The target was pyridoxamine 5'-phosphate oxidase from Amycolatopsis, in a sequence that may represent one domain of the protein.

Target sequence: MVDDVGFGLLLDRQQCLALLRTASLGRVIYTHRAMPAVRPVRFTVVDDAVVFAVPPGSPLYAGARDAVVAFEADEFAADLGAGWYVSLLGRATESAAVDLGELPCPCPPPAGASHRFLRVPAETISGHRIACHAE

Starting nanobody, numbered sequentially along the chain: QVQLQESGGGLVQAGGSLRLSCAASGSGLNILKMGWYRQAPGKQRELVAHSTLDIFTRYADSVKGRFTISRDNAKNTVYLQMNSLKPEDTAVYYCNAKVERGRDPAREYWGQGTQVTVSS

Modelled complex:
């Protein structure tokens, strides 16, 4: 079924969750000073939720904790003619720490700081597979 | 522990073909992504092809139309059919997979590599 004219197929809930497990980078959309804010985050999936690290005292931590947020992850071919994207909504709450794996670059956290973790269950989730033309 | 075993590399003349295989072994595997990277001497490792579940395949522009990735999920194996090989395809080819085991978070694994050499 193609809901976007010529661009993709709807994914069901289980396909969306499975695709999130394949990715390590996503974006959190949250409210900061009554405006939408977007932050990229490294994440993992635990059960039916995304979990990501935030610096303590950050605008992301303050604005997302105990609030409904959106989250998005994707993967596209270089020509953007094929790929997928998944978005979800859920109430972010504090979570136990998880292993997010090694970073692509050695960017250690600030000295003396420790990260907090937020969990966003996939209360509403949707996604599309993108195929812009037949080849 | 997850182990990736590559096979199928070797020496071939330009215009020829090779088929690479990579089997993942271990108990309780759920293979999320599986595919191939390559590294030529003096160059950075680059993506060749990856399969994300049954939903998405990604190819490097330099191999699109010549290489085909496929999976056998029953054997936890990925294949790379390489046709119309060129000397610039010469590299060590590495299998790469993102794998869940049981309820543990997914982790990335690499094989030890297989040499592909294309003579002109």
């Amino acid at each position: 079924m193609v809901d976007d004219v010529g661009f993709g197929l709807l994914l069901d809930r289980q396909q969306c969750l499975a695709l999130l497990r394949t990715a390590s980078l996503g974006r959190v959309i949250y409210t900061h000073r009554a405006m939408p804010a977007v932050r990229p985050v490294r994440f993992t999936v635990v059960d039916d939720a995304v979990v990501f690290a935030v610096p303590p005292g950050s605008p992301l931590y303050a604005g997302a904790r105990d609030a409904v947020v959106a989250f998005e992850a994707d993967e596209f071919a270089a020509d953007l003619g094929a790929g997928w994207y998944v978005s979800l909504l859920g109430r972010a709450t504090e979570s136990a720490a998880v292993d997010l794996g090694e970073l692509p670059c050695p960017c250690p956290p600030p000295a003396g700081a420790s990260h907090r973790f937020l969990r966003v269950p996939a209360e509403t989730i949707s996604g599309h597979r993108i195929a812009c033309h037949a080849e | 522990q997850v182990q990736l075993q590559e096979s199928g590399g070797g020496l071939v003349q330009a215009g020829g073909s090779l088929r690479l295989s990579c089997a993942a072994s271990g108990s309780g595997l759920n293979i999320l992504k599986m595919g191939w990277y390559r590294q030529a001497p003096g160059k950075q490792r680059e993506l060749v092809a990856h399969s994300t579940l049954d939903i998405f395949t990604r190819y490097a522009d330099s191999v699109k139309g010549r290489f085909t990735i496929s999976r056998d999920n029953a054997k936890n194996t990925v294949y790379l059919q390489m046709n119309s090989l060129k000397p610039e395809d010469t590299a060590v080819y590495y299998c790469n997979a993102k794998v869940e085991r049981g309820r543990d978070p997914a982790r990335e694994y690499w094989g030890q590599g297989t040499q592909v050499t294309v003579s002109s």

The site on the target comprised a helical face (Gln15, Ala18, Leu19, Arg21, Thr22), a strand and loop at Thr44 to Asp47, a patch between Glu75 and Trp84, and Leu11 and Arg129. All structures and outcomes were computed, and none was tested by experiment. Each trial mutated the working design, the best nanobody up to that point.

## Trial 1: positions 53 and 55

The variant with leucine 53 to isoleucine and isoleucine 55 to phenylalanine, both in CDR2, was predicted to bind less tightly than the working design. Leu53 had rested on the target's Ala18, Leu19 and Thr22, while Ile55 touched Leu19 and Arg129 and made a backbone hydrogen bond to the latter. The variant could not be placed reliably, so neither change could be singled out.

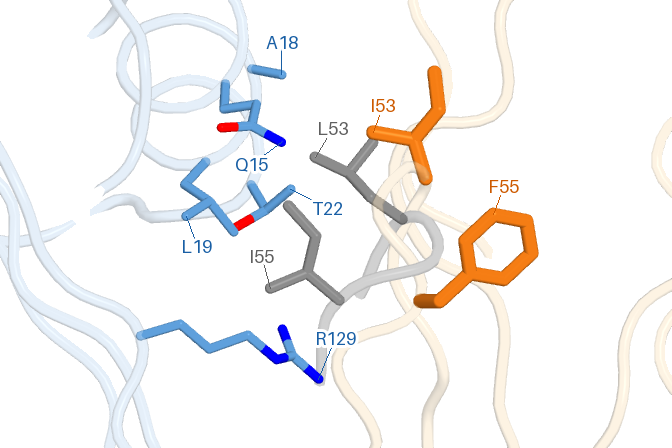
Leucine 53 to isoleucine and isoleucine 55 to phenylalanine near Leu19, Thr22 and Arg129, with old side chains gray, new ones orange and target residues blue. Here and below, any dashes link polar atoms that lie close in one sampled model; the text follows the consensus of the predictions, so the two can differ.

## Trial 2: positions 55 and 106

The binder bearing isoleucine 55 to methionine and, in CDR3, alanine 106 to histidine underperformed the working design in the prediction. Ala106 had only grazed the target's Arg21, and again no dependable pose emerged. Flexible methionine may have fitted poorly against the target's Leu19 and Arg129, or histidine may have been too bulky.

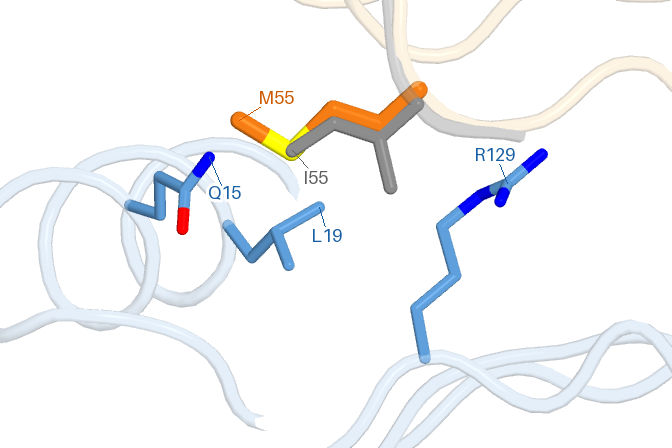
Isoleucine 55 to methionine beside the target's Gln15, Leu19 and Arg129.

## Trial 3: position 56

Phenylalanine 56 to lysine, in CDR2, was predicted to weaken binding. The ring had lain against the target's Glu75, Phe76, Ala77, Ala82, Gly83 and Trp84, whereas the lysine variant had no well-defined position. This largely nonpolar patch apparently suited a flat ring better than a charged chain, despite the nearby glutamate.

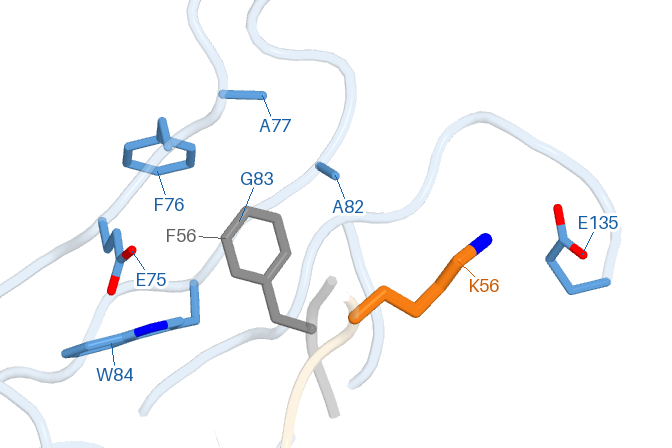
Phenylalanine 56 to lysine amid the target's Glu75, Phe76, Gly83 and Trp84.

## Trial 4: positions 32 and 56

With leucine 32 to phenylalanine, in CDR1, and phenylalanine 56 to tryptophan, the variant was expected to bind about as tightly as the working design. Residue 32 kept the target's Arg21 and exchanged Thr22 for Ala18. Tryptophan covered the old patch except Ala77, suggesting room for a larger ring. Neither mutation was retained.

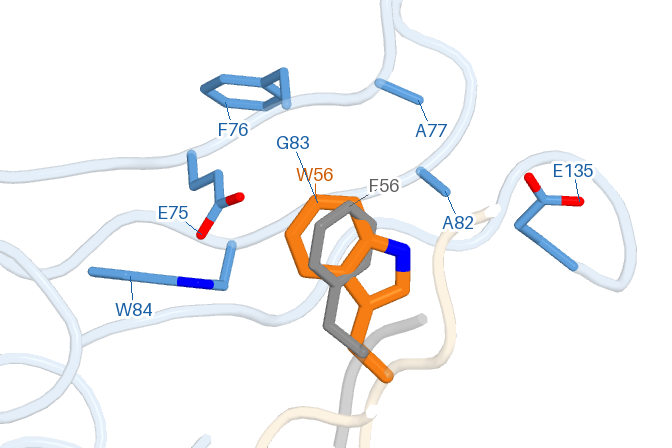
Phenylalanine 56 to tryptophan near the target's Glu75, Ala77 and Trp84.

## Trial 5: positions 58 and 100

The binder bearing arginine 58 to lysine, in CDR2, and glutamate 100 to leucine, in CDR3, was predicted to outperform the working design. Arg58 had scarcely reached the target's Glu75, but lysine packed against it and formed a salt bridge, while the binder's Lys33 and Thr52 lost their bonds to it. Leu100 replaced a salt bridge to the target's Arg21 with packing, plausibly along the arginine's hydrocarbon stem. Either change could have helped, and both were carried forward.

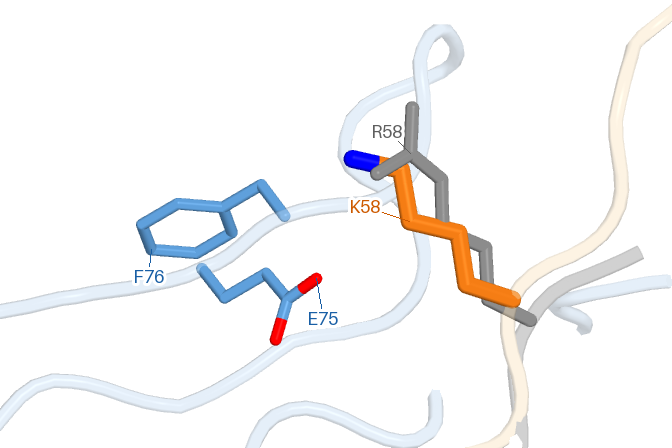
Arginine 58 to lysine beside the target's Glu75 and Phe76.

## Trial 6: position 55

Isoleucine 55 to valine weakened the predicted binding. Valine packed on the target's Arg129 and made a backbone hydrogen bond to it, but no longer touched Leu19, and the binder's Lys58 lost its salt bridge. Being one carbon shorter, valine probably could not span both target residues.

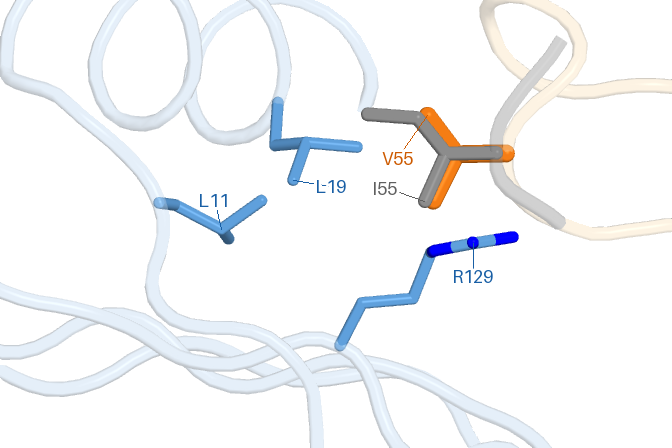
Isoleucine 55 to valine near the target's Leu11, Leu19 and Arg129.

## Trial 7: positions 59 and 100

The variant combining tyrosine 59 to phenylalanine, in CDR2, with leucine 100 to isoleucine was expected to bind less tightly than the working design. A marginal contact between residue 59 and the target's Glu135 disappeared, and Ile100 only brushed the target's Arg21. The missing hydroxyl or isoleucine's branching nearer the backbone could have been responsible.

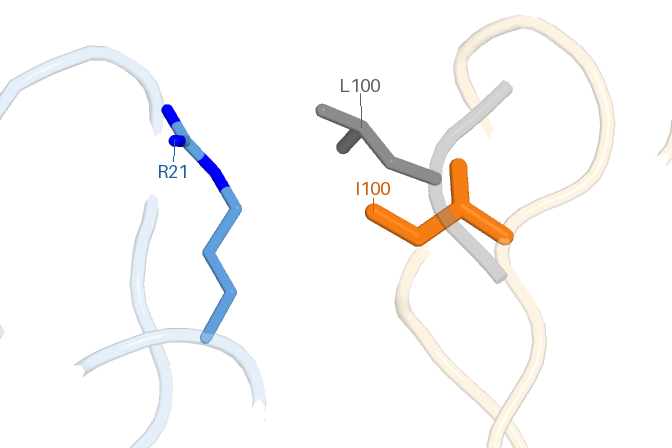
Leucine 100 to isoleucine beside the target's Arg21.

## Trial 8: position 105

The binder bearing proline 105 to asparagine, in CDR3, performed much like the working design in the prediction and was not kept. Proline had lightly touched the target's Thr44, Val45 and Val46, and asparagine just reached Thr44 and Val45. Such loose contact probably made the exchange easy to tolerate.

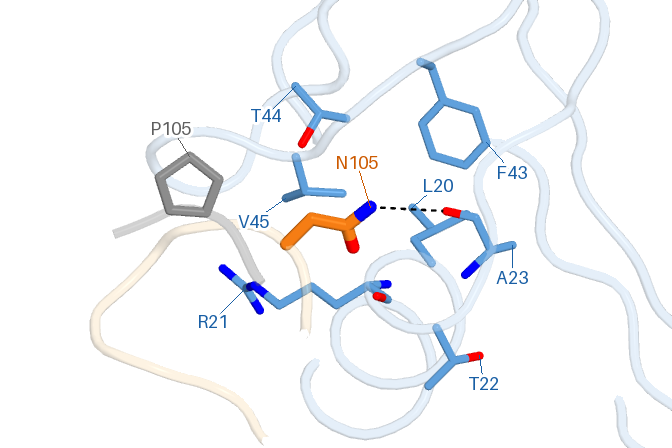
Proline 105 to asparagine near the target's Phe43, Thr44 and Val45.

## Trial 9: positions 100 and 101

Leucine 100 to glutamine and arginine 101 to isoleucine, both in CDR3, left predicted binding about the same and were not adopted. Residue 101 had no stable target contact in either form. Gln100 largely withdrew from the target's Arg21 and the binder's Lys58 lost its salt bridge, so the contacts did not explain the even result.

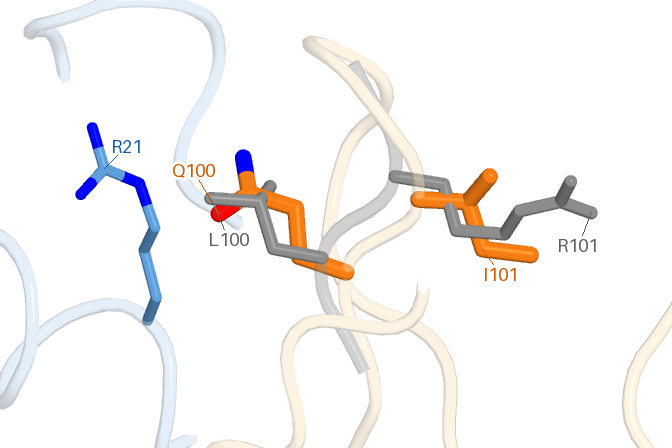
Leucine 100 to glutamine and arginine 101 to isoleucine, with the target's Arg21.

## Trial 10: positions 100 and 103

With leucine 100 to methionine and arginine 103 to phenylalanine, in CDR3, the variant was predicted to bind less tightly than the working design. Methionine preserved packing on the target's Arg21. Phenylalanine, being uncharged, forfeited the salt bridge to the target's Asp47 and found no lasting substitute. That loss was a plausible cause, although the binder's Lys33 also displaced Lys58 as the partner of the target's Glu75.

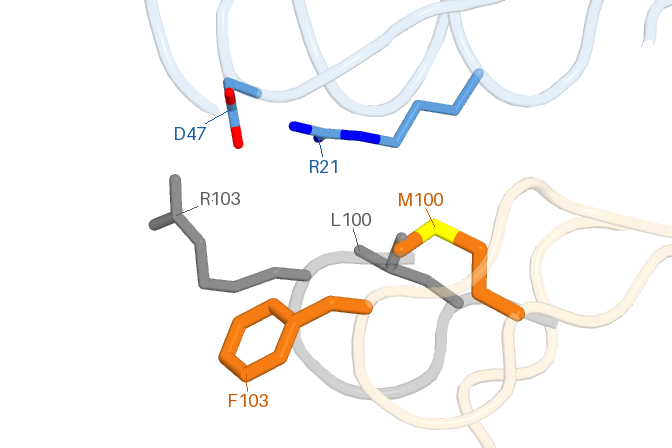
Leucine 100 to methionine and arginine 103 to phenylalanine, with the target's Arg21 and Asp47.

## Trial 11: positions 53 and 100

The binder bearing leucine 53 to phenylalanine and leucine 100 to isoleucine was predicted to underperform the working design. The ring retained the target's Ala18 and Leu19 and added Thr22, while Ile100 again made only glancing contact with Arg21. Wider contact with the helix was thus not enough for this pair.

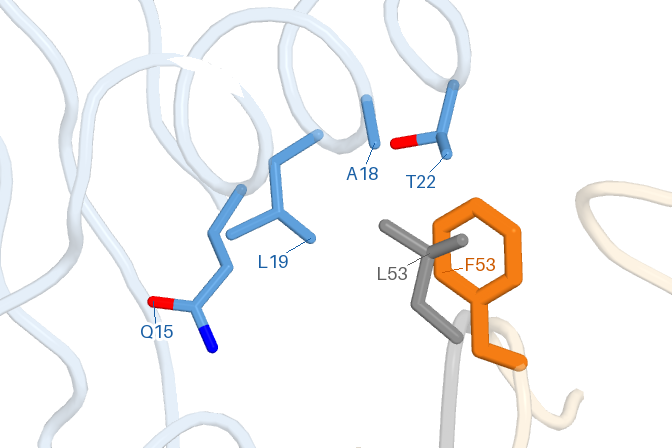
Leucine 53 to phenylalanine against the target's Ala18, Leu19 and Thr22.

## Trial 12: position 33

Lysine 33 to arginine, in CDR1, strengthened the predicted binding and entered the working design. Arginine kept the hydrogen bond to the backbone of the target's Thr22 but lost the packing there, and the binder's Lys98 lost hydrogen bonds to the target's Ala23 and Ser24. Arginine's planar guanidinium group offers more hydrogen bond donors, but the contacts did not account for the gain.

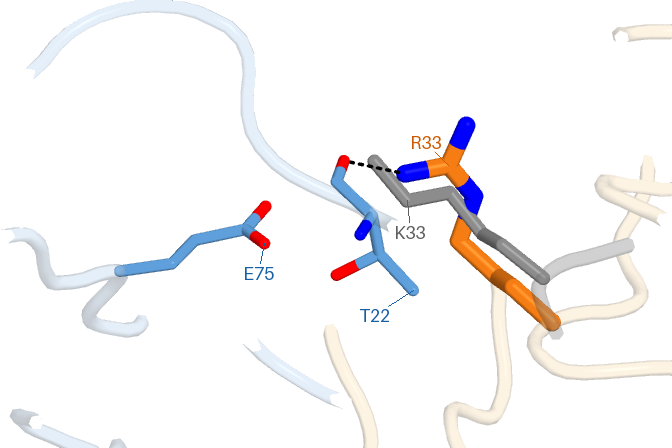
Lysine 33 to arginine near the target's Thr22 and Glu75.

## Trial 13: positions 52 and 56

The variant with threonine 52 to alanine, in CDR2, and phenylalanine 56 to histidine was expected to bind far less tightly than the working design. Alanine still touched the target's Thr22. Histidine kept the target's Glu75, Gly83 and Trp84 but lost Phe76 and Ala82, and the binder's Lys58 lost its salt bridge. The smaller, more polar ring probably covered the patch poorly, although alanine may have contributed.

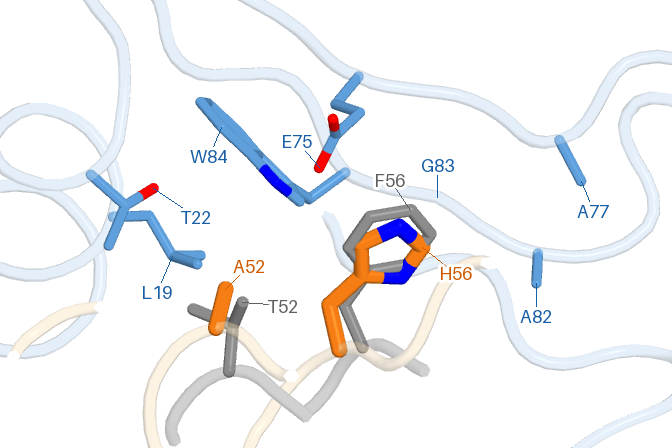
Phenylalanine 56 to histidine and threonine 52 to alanine, with the target's Thr22, Glu75 and Trp84.

## Trial 14: positions 55 and 56

The binder bearing isoleucine 55 to aspartate and phenylalanine 56 to arginine fell far below the working design in the prediction. Ile55 had packed on the target's Gln15 and Arg129, and Phe56 on the patch around Trp84. The new charges might have paired with the target's Arg129 and Glu75, yet no credible complex was obtained, suggesting that nonpolar packing mattered more here.

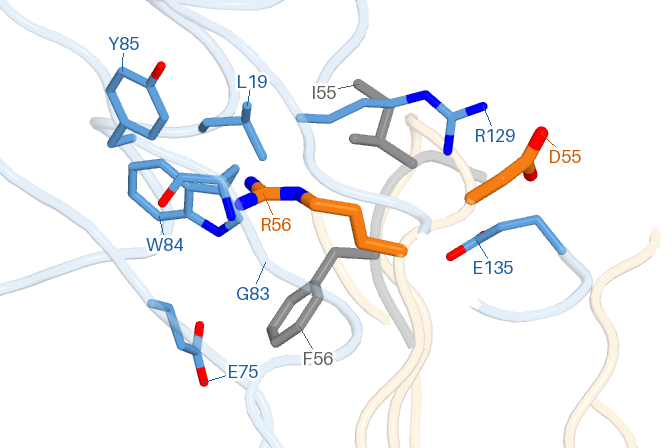
Phenylalanine 56 to arginine and isoleucine 55 to aspartate, laid onto the earlier design's pose near the target's Glu75, Trp84 and Arg129.

## Trial 15: positions 58 and 100

Lysine 58 to isoleucine with leucine 100 to isoleucine greatly weakened the predicted binding. Ile58 packed on the target's Glu75 and Ala77 but could not form a salt bridge, a role that passed to the binder's Arg33. Ile100 maintained packing on the target's Arg21. Placing a nonpolar group against the carboxylate may have been costly, though this change was not isolated.

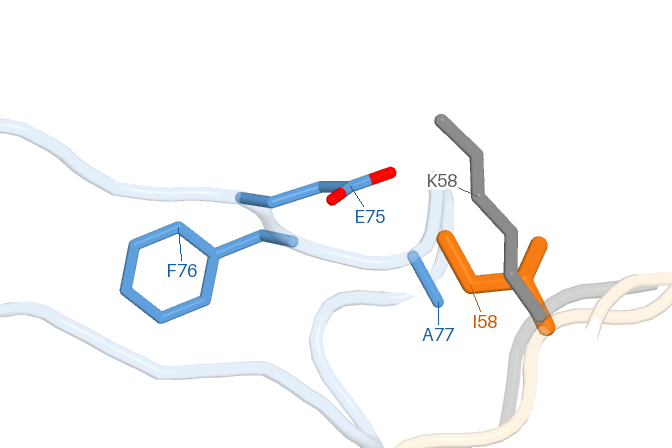
Lysine 58 to isoleucine beside the target's Glu75, Phe76 and Ala77.

## Trial 16: positions 52 and 108

With threonine 52 to isoleucine and, in CDR3, glutamate 108 to aspartate, the variant was predicted to bind more tightly and became the working design. Ile52 kept the target's Thr22 and reached Leu19, which the binder's Ile55 also regained as Leu53 left the helix. The binder's Arg103 and Pro105 gained packing on the target's Asp47 and Val46, respectively. Residue 108 had no persistent target contact before or after, so hydrophobic packing at 52 was the likelier, though unproven, explanation.

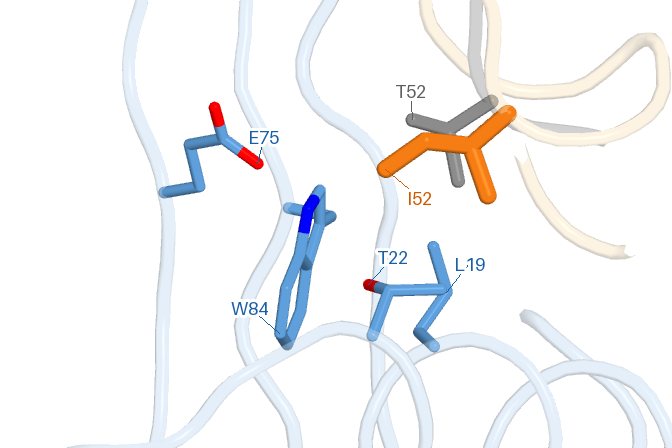
Threonine 52 to isoleucine near the target's Leu19, Thr22 and Trp84.

## Trial 17: positions 32 and 52

The binder bearing leucine 32 to glutamine and isoleucine 52 to proline was predicted to underperform the working design by a wide margin. Gln32 kept the target's Arg21 but traded Thr22 for Ala18, and Pro52 lost Leu19, although the binder's Leu53 returned to the helix. Both mutations reduced hydrophobic surface, and proline may also have strained the backbone.

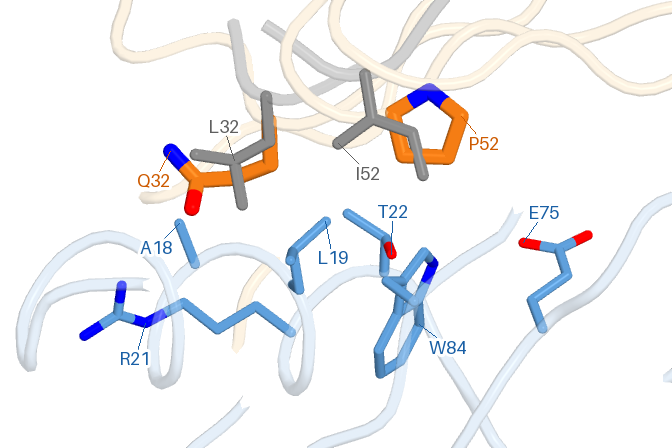
Isoleucine 52 to proline and leucine 32 to glutamine, with the target's Ala18, Leu19, Arg21 and Thr22.

## The resulting design

The best design came from trial 16 and carried lysine 33 to arginine, threonine 52 to isoleucine, arginine 58 to lysine, glutamate 100 to leucine and glutamate 108 to aspartate. Its predicted binding was far better than that of the start, with moderate confidence in the interface.

Final sequence: QVQLQESGGGLVQAGGSLRLSCAASGSGLNILRMGWYRQAPGKQRELVAHSILDIFTKYADSVKGRFTISRDNAKNTVYLQMNSLKPEDTAVYYCNAKVLRGRDPARDYWGQGTQVTVSS

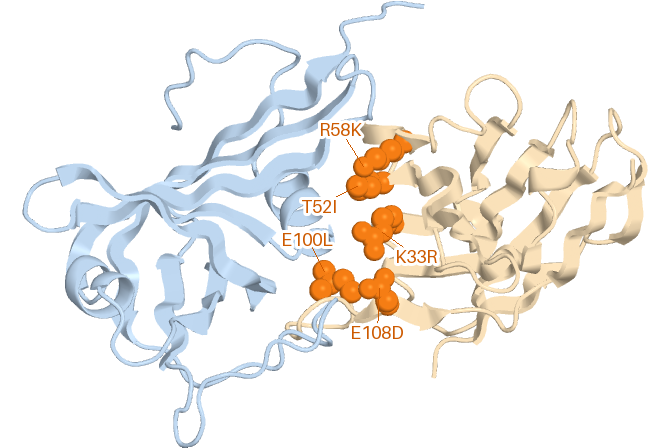
The whole final complex, with the target pale blue, the binder pale orange and side chains that differ from the start as orange spheres.

## What the target wanted from a binder

Against the target's helix, the predictions favored isoleucine at binder position 52, on Leu19 and Thr22, and at 55, spanning Leu19 and Arg129. Leucine at 32 and 100 lay against the target's Arg21, and arginine was preferred to lysine at 33, by the backbone of Thr22. The patch around the target's Trp84 favored a large aromatic ring at binder position 56, phenylalanine or possibly tryptophan.

Positive charges faced the target's acidic residues, with the binder's Lys58 at Glu75, Arg103 at Asp47 and the unvaried framework Lys64 at Asp79. Binder position 105 appeared more permissive.

The predictions argued most directly against valine at 55 and lysine at 56. On evidence from paired mutations only, they also disfavored other replacements at 55, histidine or arginine at 56, alanine or proline at 52, isoleucine at 100, and hydrophobic residues in place of the charges at 58 and 103.